# Fitting a helical minibinder to the strands of LptA

The surface this binder covers is a long stretch of β-strands lined with hydrophobic side chains and bordered by polar and charged residues. It belongs to LptA, a periplasmic lipopolysaccharide transport protein from Psychrobacter. The 85-residue binder lays its second helix along these strands, with its first and third helices on the flanks. All structures and outcomes described here come from computation, not from measurement.

Target sequence: MLPLYSQALPSDANQEIKLLADKATYSERTGVTSYSGNVIITQGTLKLTADNITVNLSQQRSINSAVATGRPATMQQVVTQEKGLAKGQANEIEYNAVNGIITLKGNAKLTQNGASFAGNVIRYSLKAGDVEATAGSSQRVELILPPSSNTNQSGIR

Starting binder sequence: DSSSAFEEFQEVQEEFQEVAEEFEDDDDDAGFLFRFFIRLLIAIMRVLFATLLFLSGDDEEELEAFLEFMRKELEDLKEAKKKKS

In silico complex, binder last:
């Protein structure tokens, strides 16, 4: 018997990494690498898209930050057959490697399997596990959870 | 092990994915957000790793230092989740 009972899909980590962009530049003066023009990063089912991605390095070539911008920038991954697709979007997605905070800014929305979380700005602290979300002028902070994980109707997808 | 940085990158991604899967059945908002941000960090890690390859080529010390940094991020995530669960 093969050991595949618990996996719906091959591991994404075993697939090739593909990064596509119209242009990639590096500035020695600023330490900034930019990927611009229809930026797409894939590995297996994990996909990130943006208009522009910038990576900022320290003087010692350690990572300071990565910022993706788009209309919106998007991320998705197939989780499992049962749990469906995890999706996220925002006009800007920032990872700050110095303080361990991820910020989604501009019409941010996260979804998976009927659950969603939306706001104008969503910040997540990797070190504290805290989330902070704020409304925009026309968008309230919104959390939708399906009724219980069992058989309740509107949450099952 | 001459390609060890790339193999280690695959292992680090699997470690992140396994942590997300460990909490896949948590139905509350904290579980949902935890799993989502781990997956987002995996996507970001790919951009970062590709960038270091682009700039450094075969400098395995830079790549391994990056991967060790990412493992520390994962440990921080696990500690934060442990305190909340």
């Amino acid at each position: 018997m093969l050991p595949l009972y618990s996996q719906a899909l091959p591991s994404d980590a075993n697939q090739e990494i593909k990064l596509l962009a119209d242009k990639a530049t590096y500035s020695e003066r600023t330490g900034v690498t930019s990927y611009s023009g229809n930026v797409i990063i894939t590995q297996g089912t994990l996909k990130l898209t943006a208009d522009n991605i910038t990576v900022n390095l320290s003087q010692q070539r350690s990572i300071n930050s990565a910022v993706a911008t788009g209309r919106p920038a998007t991320m998705q991954q197939v989780v499992t057959q049962e749990k469906g697709l995890a999706k996220g979007q925002a006009n800007e997605i920032e990872y700050n490697a110095v303080n361990g905070i991820i910020t989604l800014k501009g019409n941010a929305k996260l979804t998976q399997n009927g659950a969603s979380f939306a706001g104008n700005v969503i910040r997540y602290s990797l070190k504290a596990g805290d989330v902070e979300a704020t409304a925009g002028s026309s968008q309230r902070v919104e959390l939708i959870l399906p009724p219980s994980s069992n058989t309740n109707q509107s949450g099952i997808r | 092990d001459s390609s060890s940085a790339f193999e280690e990158f695959q292992e680090v991604q699997e470690e992140f994915q396994e942590v997300a899967e460990e909490f896949e059945d948590d139905d509350d908002d904290a579980g949902f957000l935890f799993r989502f941000f781990i997956r987002l960090l995996i996507a970001i890690m790919r951009v970062l790793f590709a960038t270091l390859l682009f700039l450094s080529g075969d400098d395995e010390e830079e790549l391994e230092a990056f991967l060790e940094f990412m493992r520390k991020e994962l440990e921080d995530l696990k500690e934060a989740k442990k305190k909340k669960s």

Each variant applies a set of swaps to the incumbent, the best design so far. Swaps are always in the binder, and residues of LptA are marked as the target's.

## The polar rim and the central helix

The first variant combines E24D, R39A and R46T. Binder E24, R39 and R46 start out hydrogen-bonded to target Q112, Q77 and Q43, respectively. Predicted binding is about the same, and the starting design stays. D24 now bonds to target T80, A39 still touches target Q77, and T46 meets target I17. The original bonds seem dispensable, perhaps because water competes for polar groups at the rim.

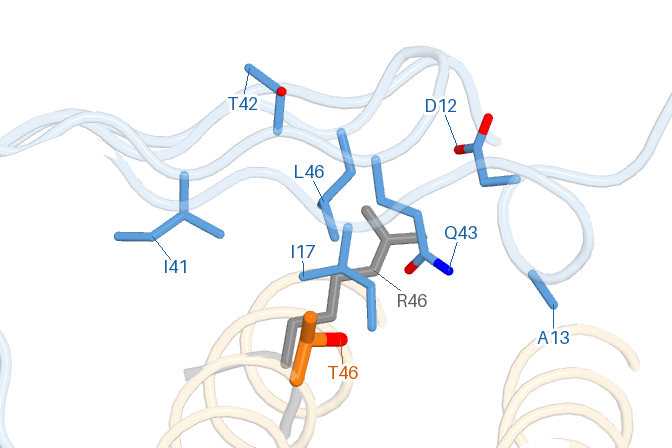
R46T near target I17, Q43 and L46, with the old side chain in gray, the new one in orange and target residues in blue. Each close-up shows one of several predicted models, with close polar atoms joined by dashes; the discussion ignores those that don't recur across predictions.

Next come F6R, L41A and L52F. Binder F6 grazes target I17, L41 sits against target Y95, I102 and L126, and L52 meets target L57 and I63. The modelled interface deteriorates sharply. R6 finds no lasting partner, F52 keeps the leucine's neighbours, and A41 reaches only target L126. A gap left by the small alanine is a plausible cause, though the other swaps may contribute.

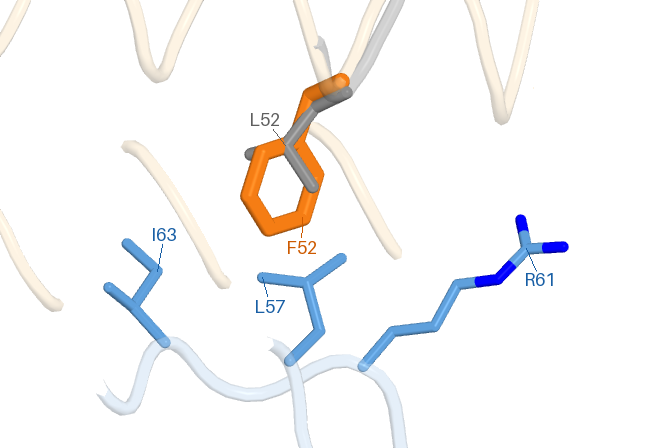
L52F beside target L57, R61 and I63.

E24D and R46T return, now with D29P at the start of helix 2, where the aspartate lies against target L143. Predicted binding is stronger, and this becomes the incumbent. P29 keeps that contact, D24 forms a salt bridge and a backbone hydrogen bond with target K83, and T46 touches target I17. Proline often suits a helix's first turn and here removes a charge beside a leucine. However, this variant also differs from the first in retaining binder R39, so proline cannot take sole credit.

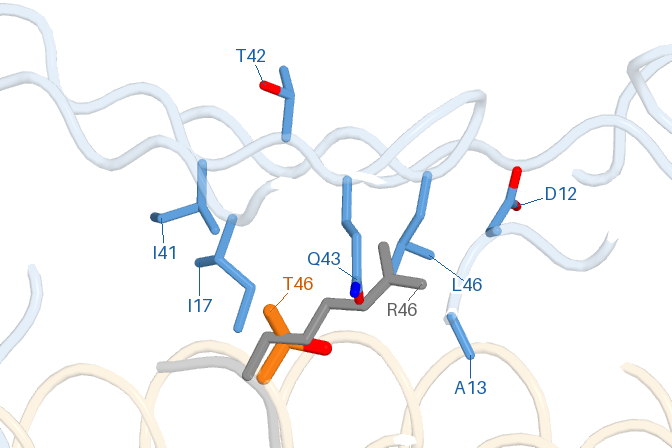
R46T among target I17, I41, Q43 and L46.

Q17E, V47E and E62W alter a glutamine that skims target Q77, a valine against target I41 and a glutamate paired with target R61. The set is predicted to be very damaging. E47 lies against target I41 and I53, while W62 touches target L57 and R61 without the salt bridge. Burying a carboxylate among isoleucines is probably the main cost, since they cannot replace the water it sheds.

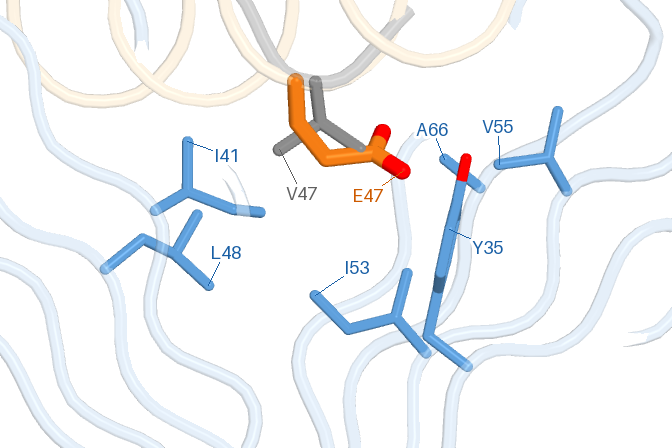
V47E facing target Y35, I41, L48 and I53.

## The binder's loops and the start of helix 2

D24E, S56D and L77A change residues that respectively pair with target K83, brush target R61 and rest on target L126. The modelled interface improves, and all three swaps carry forward. The restored E24 hydrogen-bonds to target Q112, binder D25 takes over the bridge to target K83, and A77 still touches target L126. D56 bridges to target R61 as binder E62 gives up that role. Better placement of charges may explain the gain, but no swap is isolated.

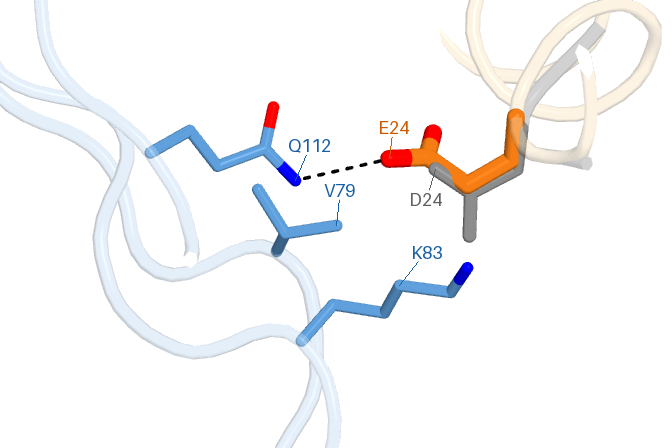
D24E with target V79, K83 and Q112.

The next swaps are D25E, F34K and A50I. Binder D25 pairs with target K83, while F34 and A50 only skim target Y124 and I17, respectively. Predicted binding is weaker. K34 and I50 make fuller contact with those same neighbours, but E25 loses its bridge, which passes to binder E24. The altered loop or a new charge beside a hydrophobic patch could be responsible.

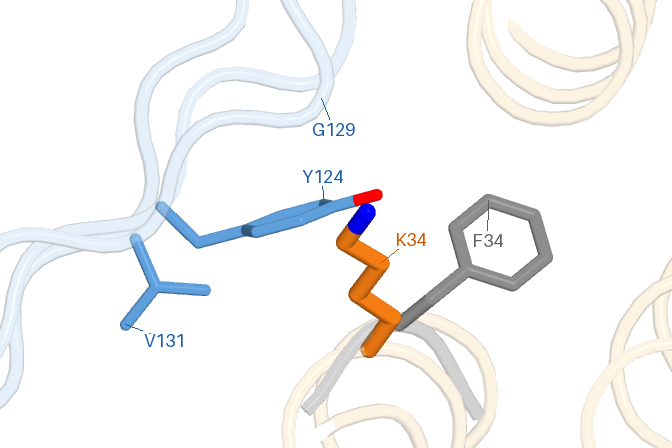
F34K near target Y124, G129 and V131.

Another variant joins F34K with F32W and K83R. Binder F32 lies across target L110, T111, Q112, A115 and S116, whereas the binder's own K83 has no regular partner. These swaps are predicted to destabilize the complex greatly. W32 adds target F117, K34 again meets target Y124, and R83 stays free. Elsewhere, polar links to target Q112 and K127 disappear. The larger ring may shift the binder's seating, compounding any cost of K34.

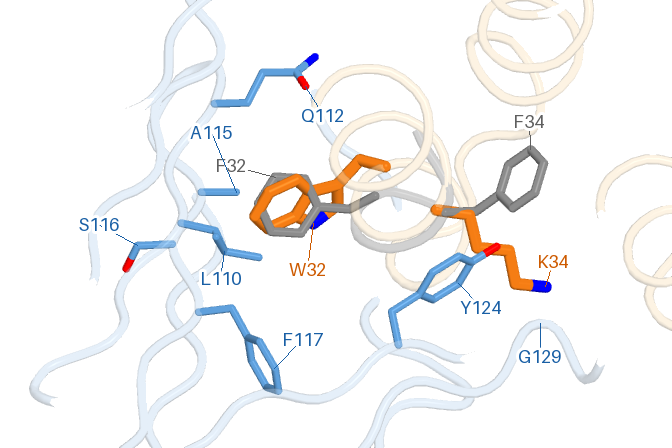
F32W and F34K with target L110, Q112, F117 and Y124.

## The flanking helices and the hydrophobic floor

E14Q, L33I and K84S span all three helices. Binder E14 touches target A13, L33 meets target F117 and V131, and K84 bridges to target D130. The combination is predicted to be harmless, and the incumbent stays. I33 keeps both partners and adds target Y124, Q14 makes only glancing contact, and S84 lets go. Isoleucine seems an adequate substitute, and the terminal salt bridge appears to count for little.

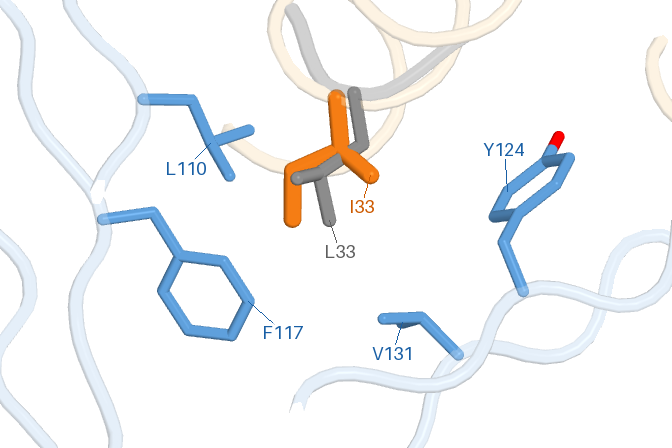
L33I among target L110, F117, Y124 and V131.

E14Q and K84S are then combined with L48V, whose leucine reaches target V55, I63 and Y95. Predicted binding hardly moves, so nothing is adopted. Q14 touches target A13, S84 is again free, and V48 loses target Y95 but holds the other two. A smaller hydrophobic residue apparently covers enough of this patch.

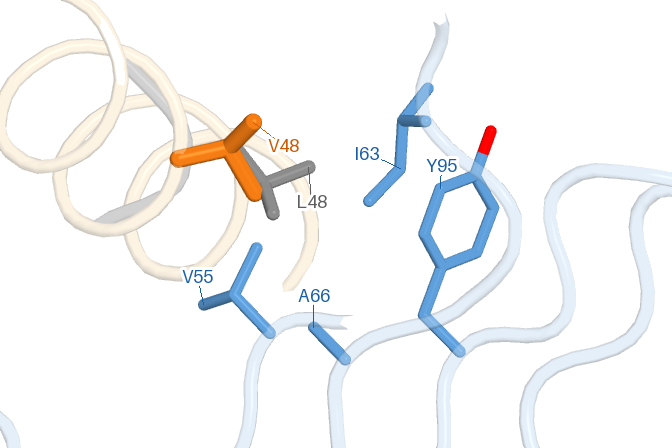
L48V beside target V55, I63 and Y95.

With E14S, Q17S and L52W, the contacts at stake are target A13, a faint one with target Q77, and target L57 and I63. The modelled interface is about as good as before, and the incumbent remains. S14 just brushes target A13, while S17 and W52 have no persistent partners. That suggests none of these positions bears much load.

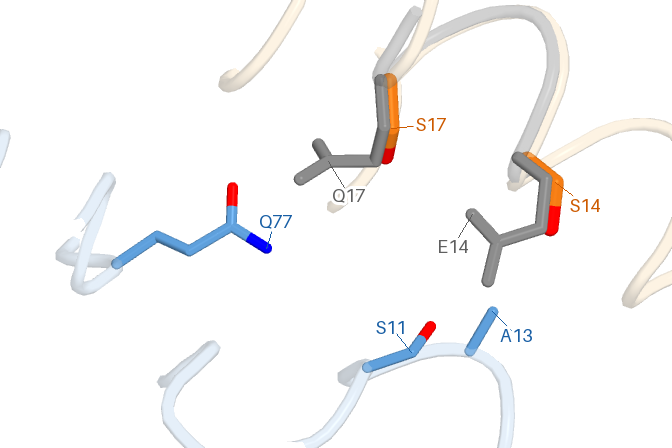
E14S and Q17S near target S11, A13 and Q77.

F34Y, L40R and A80L follow. Binder F34 grazes target Y124, L40 nestles against target M75 and I93, and A80 touches target A128. Predicted binding is far weaker. Y34 hydrogen-bonds to the backbone of target G129, which L80 also touches. R40 sits against target M75 and L110, and binder F32 loses much of its patch. A long, charged side chain in this nonpolar site probably disrupts the packing around it.

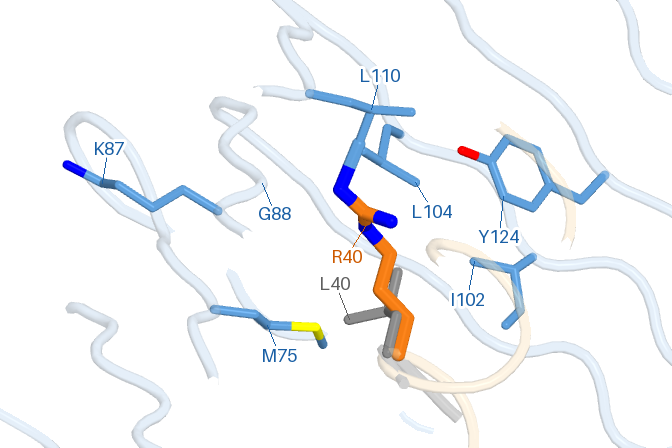
L40R surrounded by target M75, I102, L104 and L110.

Q10I, Q17P and T51F replace polar residues. Binder Q10 bonds to the backbone of target A13, Q17 skims target Q77, and T51 bonds to target Y35 while touching target T33 and V55. Together they are predicted to be highly harmful. Both hydrogen bonds vanish, although F51 retains the threonine's neighbours. I10 makes only light contact, and P17 none that lasts. Crowding by the ring or a proline within helix 1 could each explain the loss.

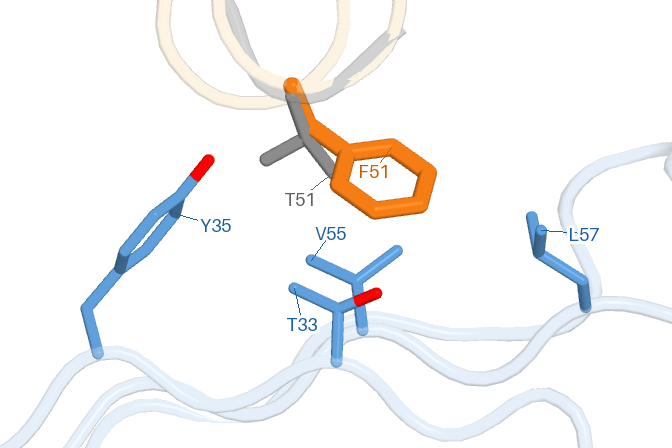
T51F against target T33, Y35 and V55.

## The aromatic cluster and its neighbours along helix 2

F36L, A43L and T46V all lie on the central helix. Binder F36 covers target M75, K87, G88 and L110, A43 meets target L46, and T46 meets target I17. The swaps are predicted to be tolerated, without displacing the incumbent. L36 contacts target A86, L110 and Q112, L43 extends to target K47 and M75, and V46 keeps its partner. Growth at one position may offset shrinkage at the other.

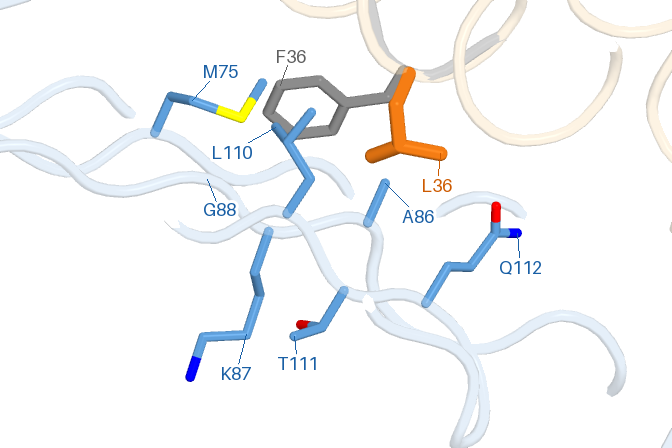
F36L with target M75, A86, G88 and L110.

D25E and F34K reappear alongside L48V, changing the bridge to target K83, the light touch on target Y124 and the packing against target V55, I63 and Y95. The modelled interface deteriorates. E25 disengages, K34 leans on target Y124, and V48 holds only target I63. Since L48V is tolerated in another combination, suspicion falls on the recurring pair, whose effects remain unseparated.

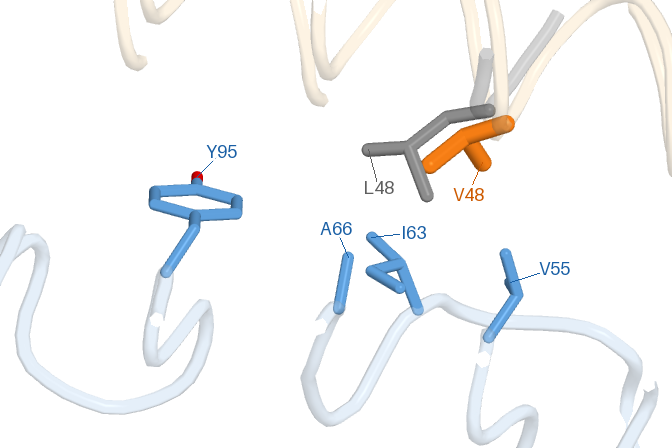
L48V near target V55, I63, A66 and Y95.

In the variant with P29V, R35S and F37V, the outgoing proline touches target L143 and L145, the arginine brushes target Q112, and the phenylalanine spans target I102, L104, L110, I122 and Y124. Predicted binding is essentially unchanged, and the incumbent stands. V29 keeps target L143, S35 hydrogen-bonds to target Q112, and V37 retains only target Y124. The contacts do not readily explain why losing so much packing costs so little.

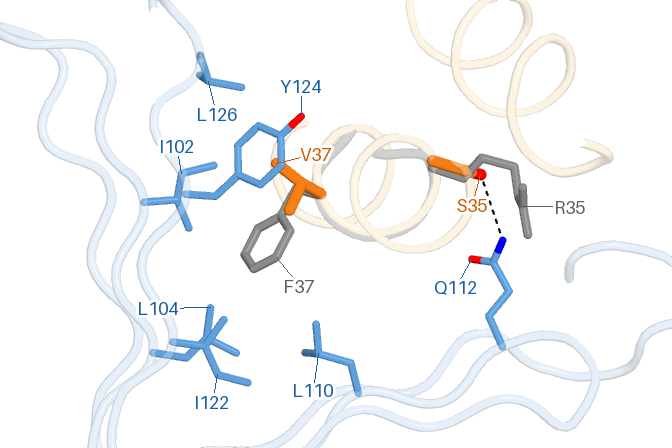
F37V and R35S with target I102, L110, Q112 and Y124.

Q10W, F32V and I44T affect the bond to target A13, the broad patch around target L110 and A115, and a contact with target Y95. This set is predicted to destabilize the complex. W10 preserves the backbone bond and T44 still meets target Y95, but V32 reaches only target A115. Lost aromatic coverage is a likely cause, possibly along with the added polarity of T44.

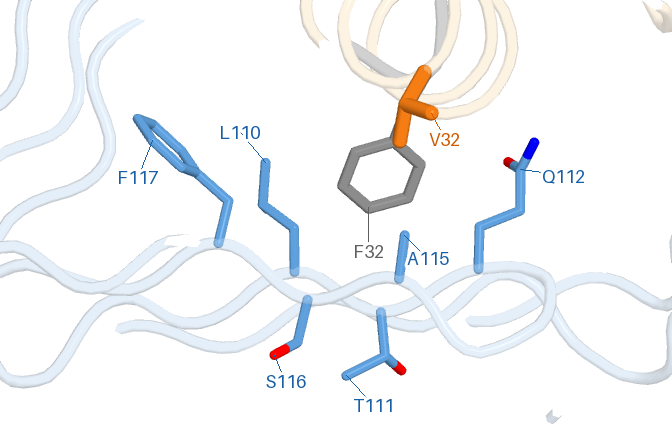
F32V beside target L110, Q112, A115 and S116.

L33I, V47I and L48V exchange similar side chains. Binder L33 touches target F117 and V131, V47 touches target I41, and L48 touches target V55, I63 and Y95. Predicted binding stays level, leaving the incumbent in place. I33 adds target Y124, I47 adds target L48 and I53, and V48 gives up target Y95. These sites seem to accept modest changes of shape that stay hydrophobic.

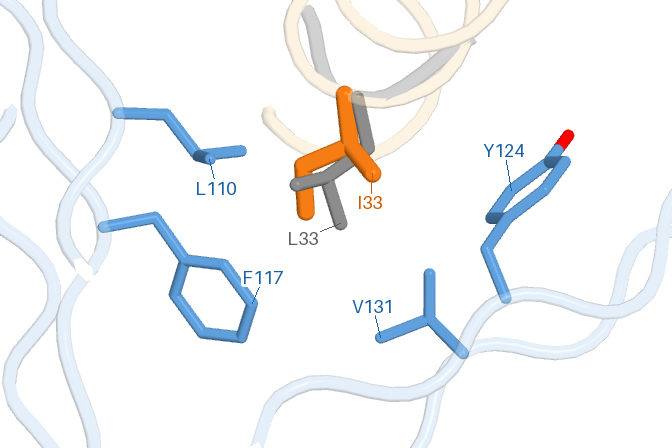
L33I next to target F117, Y124 and V131.

## The interface as a whole

The best design overall comes from the fifth variant. It differs from the start by D29P, R46T, S56D and L77A, with position 24 back at glutamate.

Final binder sequence: DSSSAFEEFQEVQEEFQEVAEEFEDDDDPAGFLFRFFIRLLIAIMTVLFATLLFLDGDDEEELEAFLEFMRKELEDAKEAKKKKS

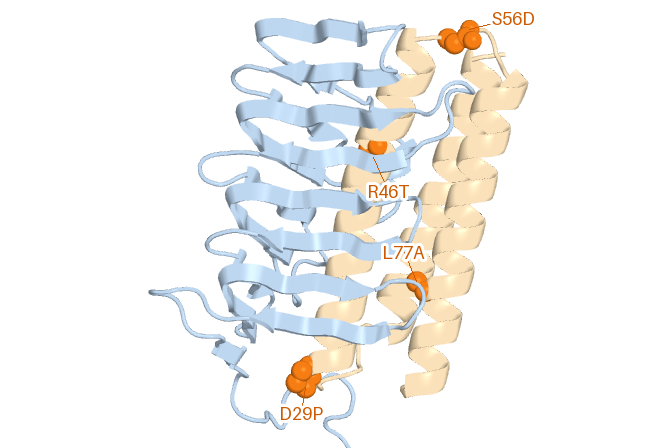
The final complex, with the target in pale blue, the binder in pale orange and side chains that differ from the start as orange spheres.

The predictions favor a central helix that presents a hydrophobic face to LptA's strands. On the binder, that means phenylalanine at 32, leucines at 40 and 41, aliphatic residues at 44 and 47, and a compact hydrogen-bonding threonine at 51, all inferred from swaps made in groups. Positions 33, 36, 37, 43 and 48 accept other hydrophobic side chains in the combinations tried.

At the edges, the predictions favor the combination of binder P29, T46 and A77 with acidic loops: E24 and D25 near target Q112 and K83, and D56 near target R61. They disfavor variants that put charge at binder positions 40 or 47, cut L41 to alanine, resize F32, pair D25E with F34K, or combine a bulky residue at 51 with a proline inside helix 1.